# Nanobody mutations against a halobacterial output domain-containing protein

The target is a halobacterial output domain-containing protein from Halobacteria.

Target sequence: MDRLFPATYSAGDPRSNVVENGTSHRIDDDETPVQVVVDAVATAENQDATSLSPIYNVVASDALNRLLADNQGDVEVSFTYHGYQVAASSAEVVLKPVE

Starting nanobody, numbered sequentially along the chain: QVQLVESGGGLVQAGGSLRLSCGASGTDVSKNTMGWYRQASGKQRELVASILSGDITVYADSVKGRFTISRDNAKNTVYLQMNSLKPEDTAVYYCKAAEDFYSIDNAYWGQGTQVTVSS

The predicted pose of the binder on its target:
């Protein structure tokens, strides 16, 4: 079997999808938006979540979680974290590189 | 005394654009959560967009991708750029200043500016 070019995969993250202009990460019922943001960025950086700068330096974690929970998916919150443009709704987190 | 004055409303055809301004006095827009809300006739006032500390932005799903909130701290002014306007966007638009997003009792409101989008 001869491969002239290596394939590029998102093989290590069954929870993410490639979407237009970024990656989308589902928020399951037992997760918070903050947990998913940190985990998605850690995966994108190929690091443990504990190796990232704390998200509370960028956004009040309780405020983000509450804002998305209280608005029943009717809003989107955007901010920059660890070099990514983060867009969070009640159902998903979308990451895009800030470049 | 805190005052918020909205301007930039008017009549525009569907697909058009408007830019709303909210000039603040008696408080700094940089130290507040600032937001735009709208109220169509006979309906409840609803969030359109908000800009929080650290320039975190919040948009209602009905306007994301079409509207952009921003602020100019030197002019003590918050803006709402509204593109691709639809008749459903017709409402009185209000500026809000508050210590945080959830503040109700300590929020300041402008008098509103009418936006009318004709089909």
């Amino acid at each position: 079997m001869d491969r002239l070019f290596p394939a590029t995969y998102s093989a290590g993250d069954p929870r993410s999808n490639v979407v237009e202009n970024g990656t989308s990460h589902r928020i399951d019922d037992d997760e918070t938006p903050v947990q998913v943001v940190v985990d998605a960025v850690a995966t994108a950086e190929n690091q443990d979540a504990t190796s990232l700068s704390p998200i509370y330096n960028v956004v009040a974690s309780d405020a983000l979680n509450r804002l998305l929970a209280d608005n029943q998916g009717d809003v989107e919150v955007s901010f920059t974290y660890h070099g990514y443009q983060v867009a969070a709704s009640s159902a998903e987190v979308v990451l895009k590189p800030v470049e | 005394q805190v005052q918020l004055v909205e301007s930039g409303g008017g009549l525009v055809q569907a697909g058009g654009s408007l830019r709303l301004s909210c000039g603040a006095s008696g408080t700094d827009v940089s130290k507040n959560t600032m937001g735009w809300y709208r109220q169509a006739s006979g309906k409840q006032r609803e969030l359109v967009a908000s800009i929080l500390s650290g320039d975190i932005t919040v948009y209602a799903d009905s306007v994301k991708g079409r509207f952009t909130i921003s602020r100019d701290n030197a002019k003590n002014t918050v803006y709402l750029q509204m593109n691709s306007l639809k008749p459903e966007d017709t409402a009185v638009y209000y500026c809000k200043a508050a210590e945080d997003f959830y503040s109700i009792d300590n929020a300041y409101w402008g008098q509103g500016t009418q936006v009318t989008v004709s089909s």

All structures and outcomes here come from a prediction model rather than measurement, and real binding may differ.

## Step 1: Y59S/Y102L

Y59S/Y102L scores about level with the starting design, which remains the baseline. In the binder's CDR2, Ser59 keeps the hydrogen bond that Tyr59 makes with target Glu76, a bond between backbones that needs no aromatic ring. In CDR3, Tyr102 rests against target Arg66 and Leu67 and hydrogen bonds to their backbone, whereas Leu102 finds no lasting contact. The contacts do not explain why that loss costs so little.

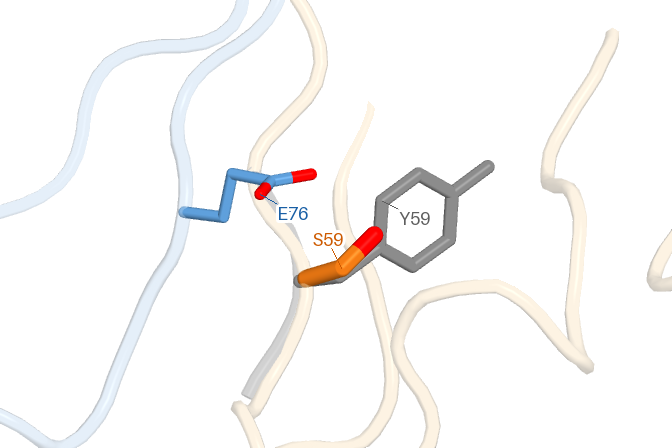
Y59S beside target Glu76, with the old side chain in gray, the new one in orange and the target in blue. Here and below, any dashes link polar atoms that lie close in one sampled model; the text counts only contacts that most of the models share.

## Step 2: V58Y/Y102V

V58Y/Y102V is far inferior by the score, and the model cannot place the variant reliably. In the baseline, the binder's Val58 in CDR2 nestles among target Leu67, Val75 and Val77, a hydrophobic patch where a helix meets a strand. Tyrosine may be too large for that space. Val102 also gives up the ring that lies against the helix, so either mutation could contribute.

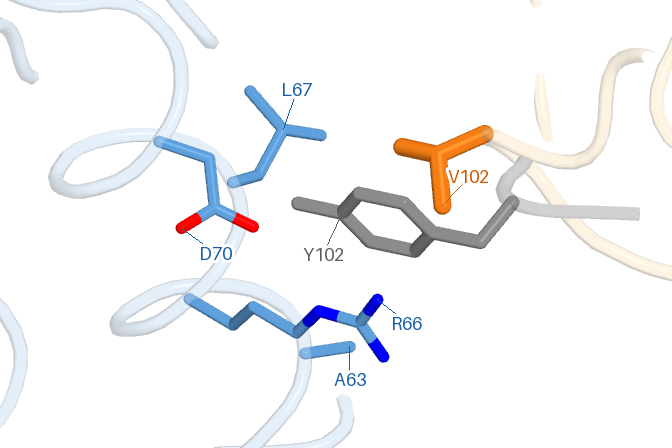
Y102V laid onto the baseline pose, with target Ala63, Arg66, Leu67 and Asp70.

## Step 3: T57L/I104T

With T57L/I104T the design is superior by the score and becomes the baseline. The binder's Leu57 retains the backbone hydrogen bond from Thr57 to target Ser78, while position 104 in CDR3 has no regular target contact as isoleucine or threonine. The new interaction lies elsewhere, between binder Tyr102 and target Asp70. That hydrogen bond may reflect a small shift of CDR3, but neither mutation can be credited alone.

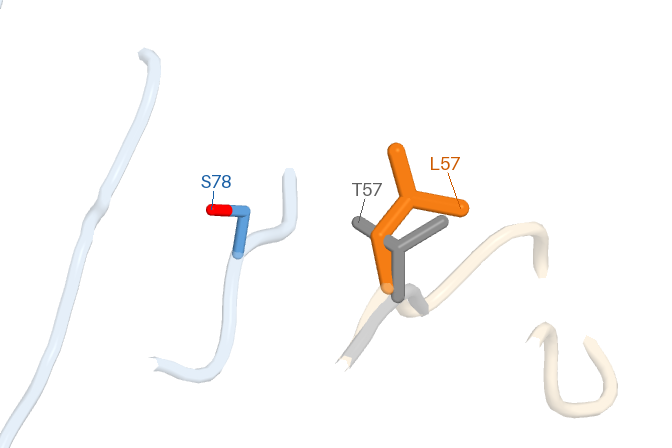
T57L next to target Ser78.

## Step 4: Y59N/Y102I

Y59N/Y102I leaves the score essentially unchanged and is not kept. The binder's Asn59 preserves the backbone bond to target Glu76, as serine does. Ile102 gives up tyrosine's packing against target Arg66 and Leu67 and its hydrogen bonds to Leu67 and Asp70, touching Ala63 instead. On this baseline, a nonpolar contact with the helix appears to be an acceptable substitute.

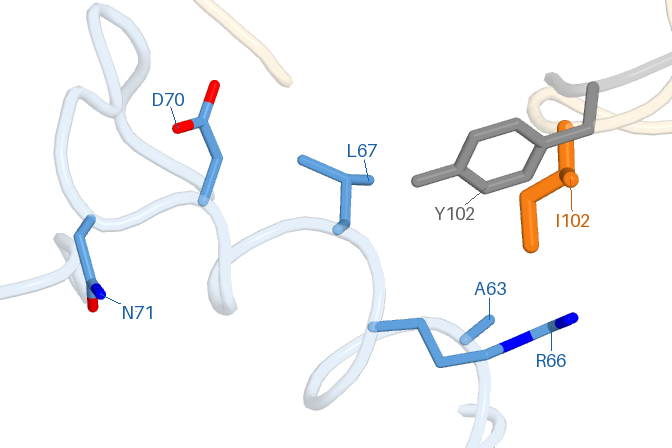
Y102I among target Ala63, Arg66, Leu67, Asp70 and Asn71.

## Step 5: V58N/Y59K

The score puts V58N/Y59K far below the baseline, and no dependable pose emerges. Asparagine is close to valine in size, but at binder position 58 its amide would face target Leu67, Val75 and Val77, whose side chains offer no hydrogen bond partners. That is a plausible cause, although Lys59, at the position that pairs with target Glu76, is not tested separately.

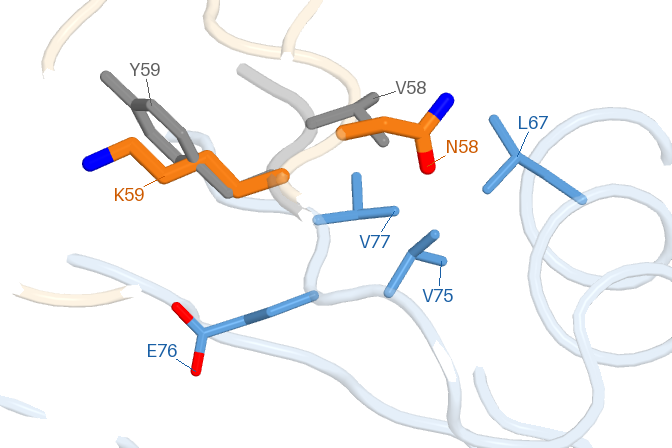
V58N/Y59K superimposed on the baseline pose, with target Leu67, Val75, Glu76 and Val77.

## Step 6: L57I/V58N

L57I/V58N is also much inferior by the score, with an uncertain placement on the target. Isoleucine should be able to make the backbone bond from binder position 57 to target Ser78, as threonine and leucine do. Asn58 is the mutation shared with step 5, which strengthens the inference that the hydrophobic patch disfavors a polar group.

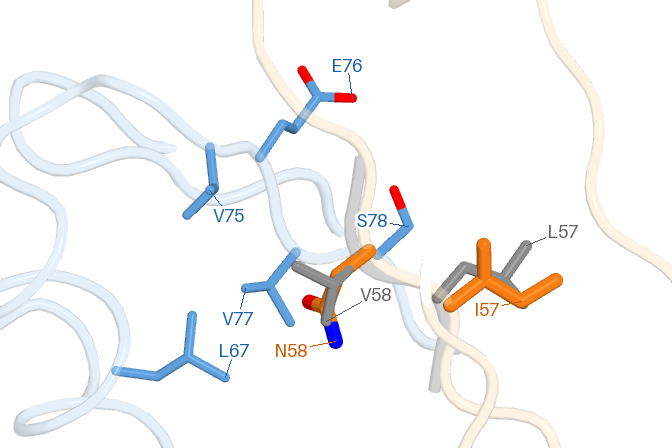
V58N/L57I set onto the baseline pose, near target Leu67 and the strand from Val75 to Ser78.

## Step 7: L57T/Y102F/D105I

For L57T/Y102F/D105I the score is comparable to that of the baseline, which stays in place. The binder's restored Thr57 still bonds to the backbone of target Ser78, and position 105 in CDR3 has no persistent contact before or after. Phe102 loses tyrosine's hydrogen bonds but covers target Ala63 as well as Arg66 and Leu67.

Elsewhere, binder Ile56 regains a contact with target Phe79, and framework Asp61 comes near the like charge of target Asp74. These gains and losses may cancel.

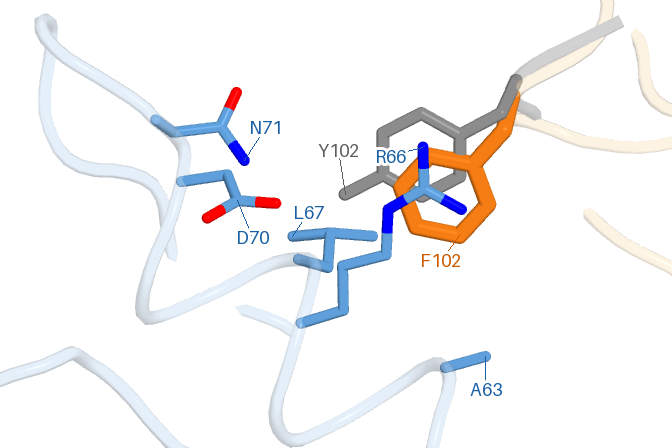
Y102F with target Ala63, Arg66, Leu67, Asp70 and Asn71.

## Step 8: L57R/Y59D/F101T

L57R/Y59D/F101T makes no appreciable difference to the score and is set aside. The binder's Arg57 and Asp59 keep the backbone bonds to target Ser78 and Glu76, so the pairing can accommodate charged side chains. In CDR3, Thr101 touches target Ala63 in place of Phe101's contact with Leu67, and Tyr102 loses its bond to target Asp70. As in step 7, binder Ile56 reaches target Phe79 and binder Asp61 approaches target Asp74.

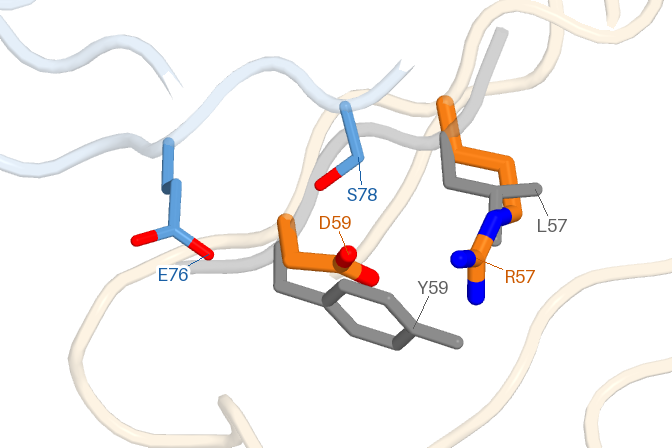
L57R/Y59D alongside target Glu76 and Ser78.

## Step 9: I56P/Y102F

By the score, I56P/Y102F is superior, and both mutations enter the baseline. In CDR2, the binder's Ile56 touches only target Val59, while Pro56 lies against both Val59 and Phe79. Proline offers a compact nonpolar ring and may also steady the backbone just ahead of the paired segment.

Phe102 again trades hydrogen bonds for packing across target Ala63, Arg66 and Leu67. It brings no net gain in step 7, which hints at a role for proline, but the accompanying mutations differ and the credit stays shared.

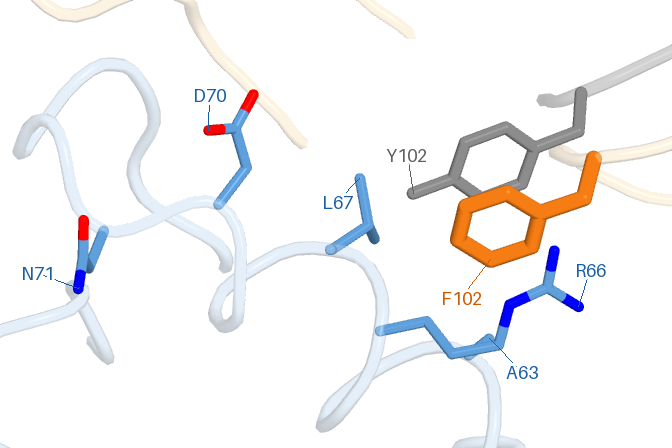
Y102F shown against target Ala63, Arg66, Leu67, Asp70 and Asn71.

## Step 10: L57F/Y59F

L57F/Y59F proves inferior by the score and is dropped. Both of the binder's new phenylalanines maintain the backbone bonds, to target Ser78 and Glu76 respectively, and neither adds a contact. The contacts leave the decline unexplained, but intact backbone pairing evidently does not make every side chain equivalent.

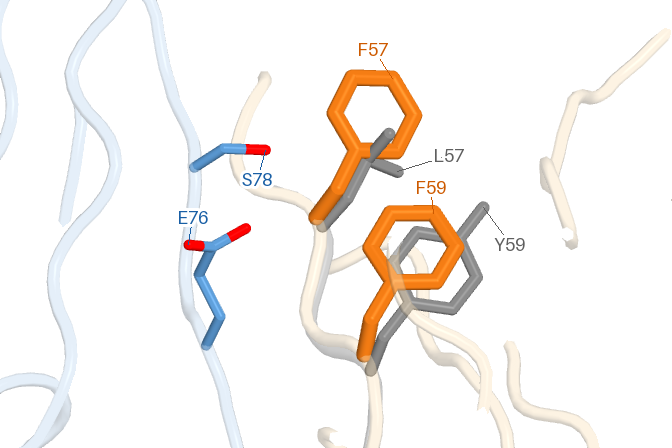
L57F/Y59F next to target Glu76 and Ser78.

## Step 11: D55T/L57W

D55T/L57W falls far short of the baseline score, and its binding mode is unresolved. In the baseline CDR2, Asp55 only grazes target Ser78, while Leu57 bonds to that residue's backbone. Tryptophan may be too bulky here, in keeping with the decline of the variant carrying Phe57. Replacing Asp55 could also disturb the loop's shape.

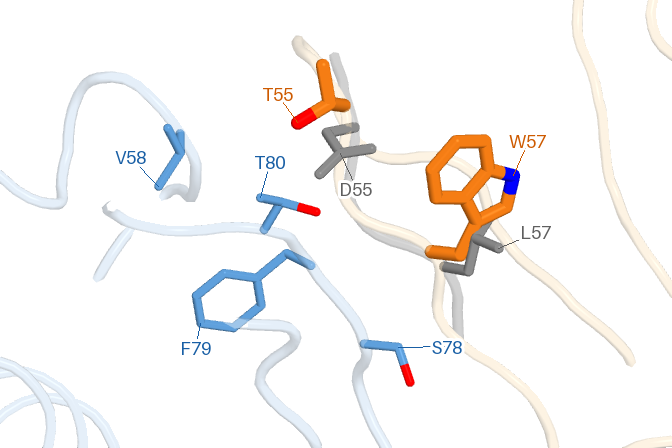
L57W/D55T with target Val58, Ser78, Phe79 and Thr80.

## Step 12: S53L/N106G/A107V

The S53L/N106G/A107V variant is superior by the score and takes over as the baseline. Binder position 53 lies in CDR2 and positions 106 and 107 in CDR3, and none holds a steady target contact before or after. The contacts therefore do not account for the gain. An indirect effect on loop conformation is possible, but it cannot be assigned to any one mutation.

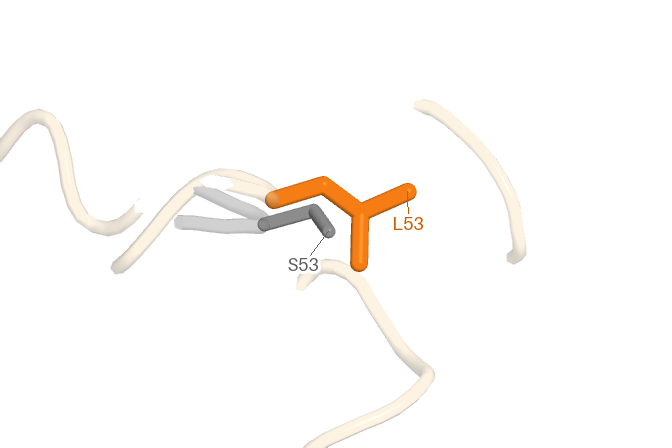
S53L, with no target residue near enough to be drawn.

## Step 13: Y59N/F101I/F102I

Y59N/F101I/F102I is greatly inferior by the score, and the model finds no convincing pose. In the baseline, binder Phe101 touches target Leu67, and Phe102 spans Ala63, Arg66 and Leu67. Asn59 and Ile102 are tolerated together in step 4, where Phe101 remains. Removing both rings at once may leave too little surface against the helix, though the baseline has also changed since then.

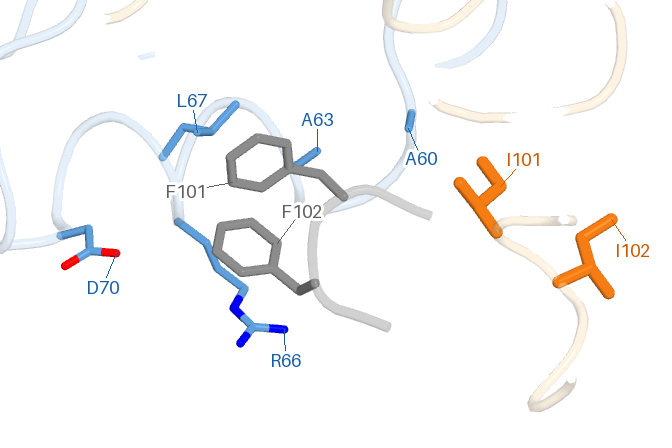
F102I/F101I overlaid on the baseline pose, with target Ala60, Ala63, Arg66, Leu67 and Asp70.

## Step 14: V58Y/F102A

With V58Y/F102A the score is far inferior and the complex cannot be modelled with confidence. The binder's Tyr58 again brings a large ring to the space valine fills between target Leu67, Val75 and Val77. Ala102 reduces the ring lying on the helix to a methyl group. Crowding at one site and lost packing at the other are both plausible.

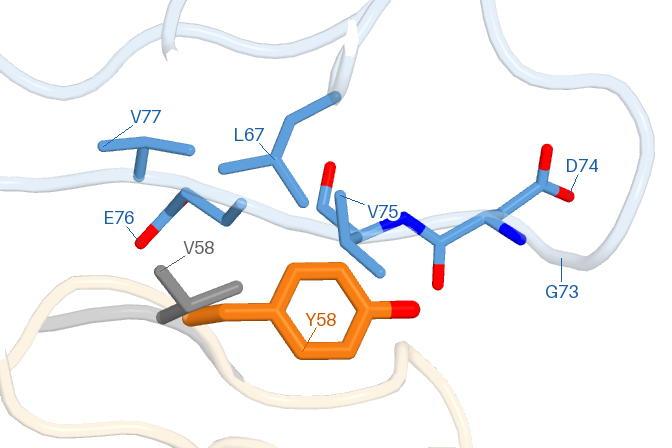
V58Y placed on the baseline pose, with target Leu67 and the stretch from Gly73 to Val77.

## Step 15: V58F/F102A

V58F/F102A likewise ranks far below the baseline by the score, without a trustworthy pose. Phenylalanine at binder position 58 is nonpolar like the patch it would face, so omitting tyrosine's hydroxyl is not enough to rescue the pair. Size may be the problem, but Ala102 is present in both variants and could itself explain the result.

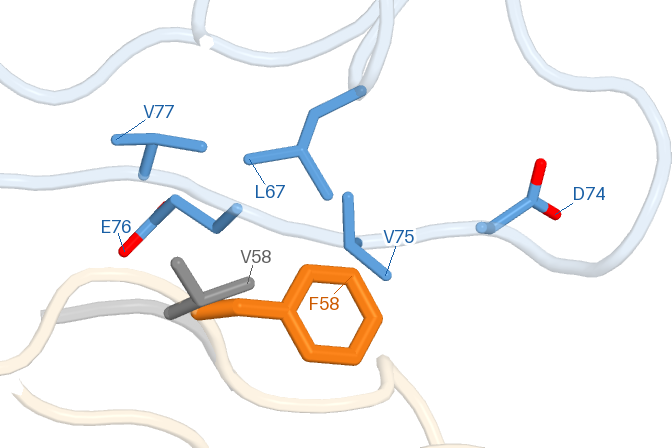
V58F mapped onto the baseline pose, with target Leu67, Asp74, Val75, Glu76 and Val77.

## Step 16: G54N/P56T

G54N/P56T comes out much inferior by the score, although it still has a defined pose. The binder's Gly54 in CDR2 just brushes target Val58, and Asn54 forms a hydrogen bond to that residue's backbone. Thr56 keeps proline's contact with target Phe79 but loses the one with target Val59. The added bond may not offset the reduced packing and the loss of glycine and proline, whose unusual backbone preferences often shape a turn.

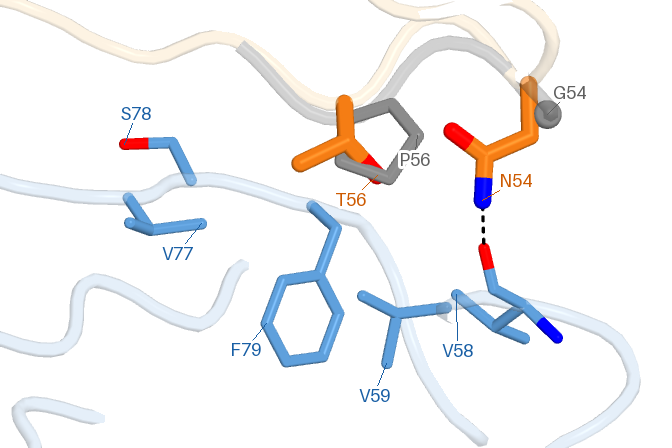
P56T/G54N with target Val58, Val59, Val77, Ser78 and Phe79.

## Step 17: Y59K/F102K

The score for Y59K/F102K is far inferior, and the binder's position becomes uncertain. Lys102 replaces the ring covering target Ala63, Arg66 and Leu67 with a positive charge, which Arg66 could repel. The binder's Lys59 could in principle keep the backbone bond to target Glu76, but it also appears in the low-scoring variant of step 5 and cannot be cleared.

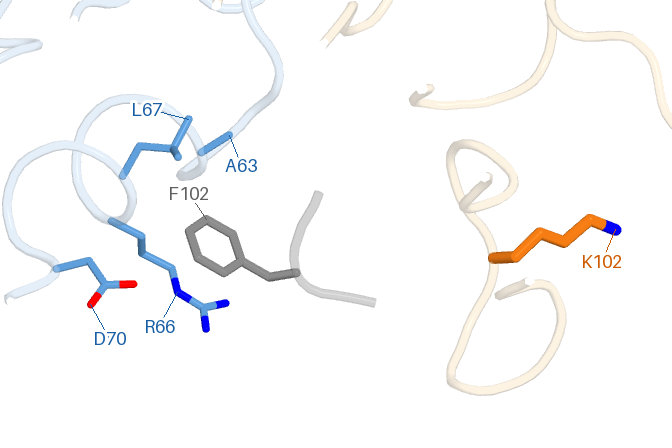
F102K laid over the baseline pose, with target Ala63, Arg66, Leu67 and Asp70.

## Step 18: P56N/Y59F/F102L

P56N/Y59F/F102L is inferior by a wide margin in the score and yields no reliable complex. The binder's Asn56 would put a polar amide where proline meets target Val59 and Phe79. Leu102 is tolerated in step 1, though without a lasting contact, and Phe59 is part of the decline in step 10. Weakening the nonpolar contacts of both loops together may be too much.

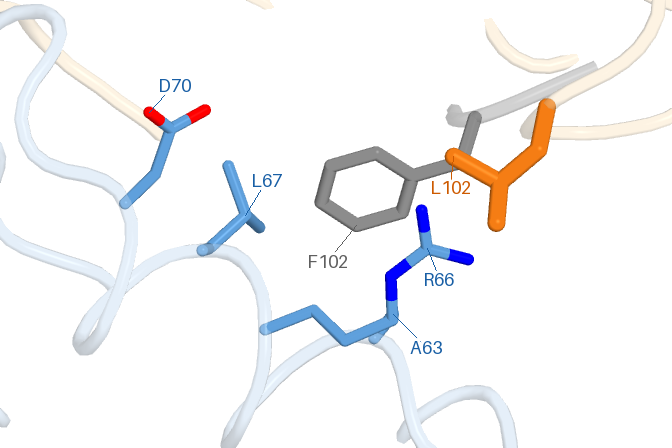
F102L positioned on the baseline pose, with target Ala63, Arg66, Leu67 and Asp70.

## Step 19: L57P/F102Y

L57P/F102Y scores far below the baseline, with no settled pose. Proline has no backbone amide hydrogen and fits poorly within a strand, so at binder position 57 it probably disrupts the pairing with target Ser78. Tyrosine at 102 sits well against the target helix in earlier baselines, making Pro57 the likelier cause.

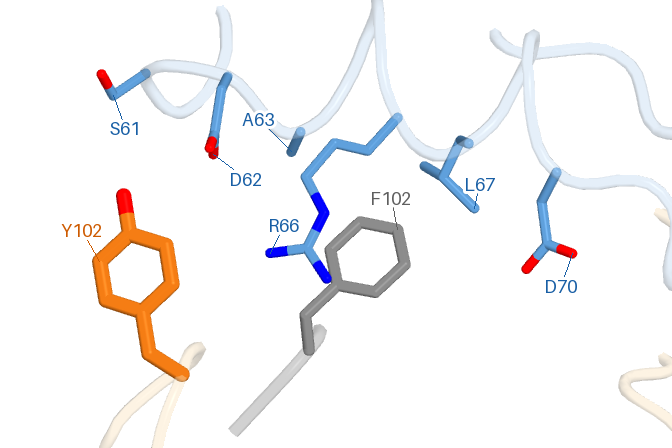
F102Y fitted onto the baseline pose, with target Ser61, Asp62, Ala63, Arg66, Leu67 and Asp70.

## The final design and what the target favors

The best design is the baseline from step 12, carrying S53L/I56P/T57L/Y102F/I104T/N106G/A107V. It is far superior to the start by the score, and its interface is predicted with confidence.

Final sequence: QVQLVESGGGLVQAGGSLRLSCGASGTDVSKNTMGWYRQASGKQRELVASILLGDPLVYADSVKGRFTISRDNAKNTVYLQMNSLKPEDTAVYYCKAAEDFFSTDGVYWGQGTQVTVSS

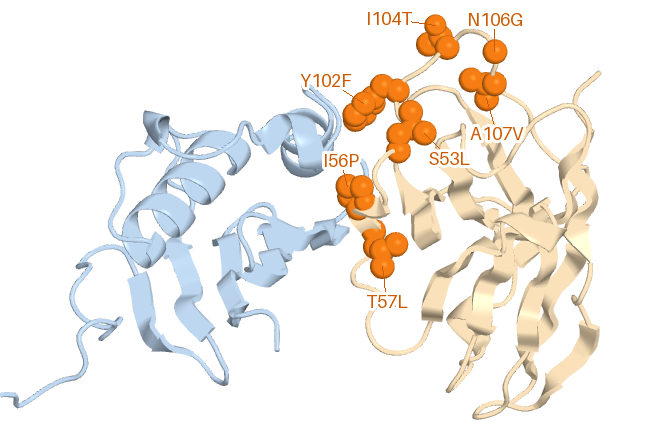
The final complex, with the target in pale blue, the binder in pale orange and the side chains that differ from the start as orange spheres.

The predictions favor a binder that pairs with the target's strand through backbone hydrogen bonds: Leu57 to target Ser78, Tyr59 to target Glu76 and Asp61 to target Asp74. Binder positions 57 and 59 accept several side chains, including polar ones, but variants with proline or an aromatic ring at 57, or with lysine or phenylalanine at 59, all score lower. In the framework, Lys64 forms a salt bridge with target Glu76, and Asp61 touches target Asp74 and Val75 despite the like charge of Asp74. Neither framework position is varied, so their best side chains remain open.

Beside the strand, the predictions favor compact nonpolar residues: binder Val58 against target Leu67, Val75 and Val77, and binder Pro56, with Gly54 retained nearby, against target Val59 and Phe79. Every variant with asparagine or an aromatic ring at 58, or a polar replacement for Pro56, scores far lower.

On the helix, they favor binder Phe101 and Phe102 covering target Ala63, Arg66 and Leu67. Earlier baselines tolerate the loss of either ring, but removing both, or placing alanine or lysine at 102, is best avoided. Since every mutation is tested alongside others, these preferences are inferences from recurring patterns.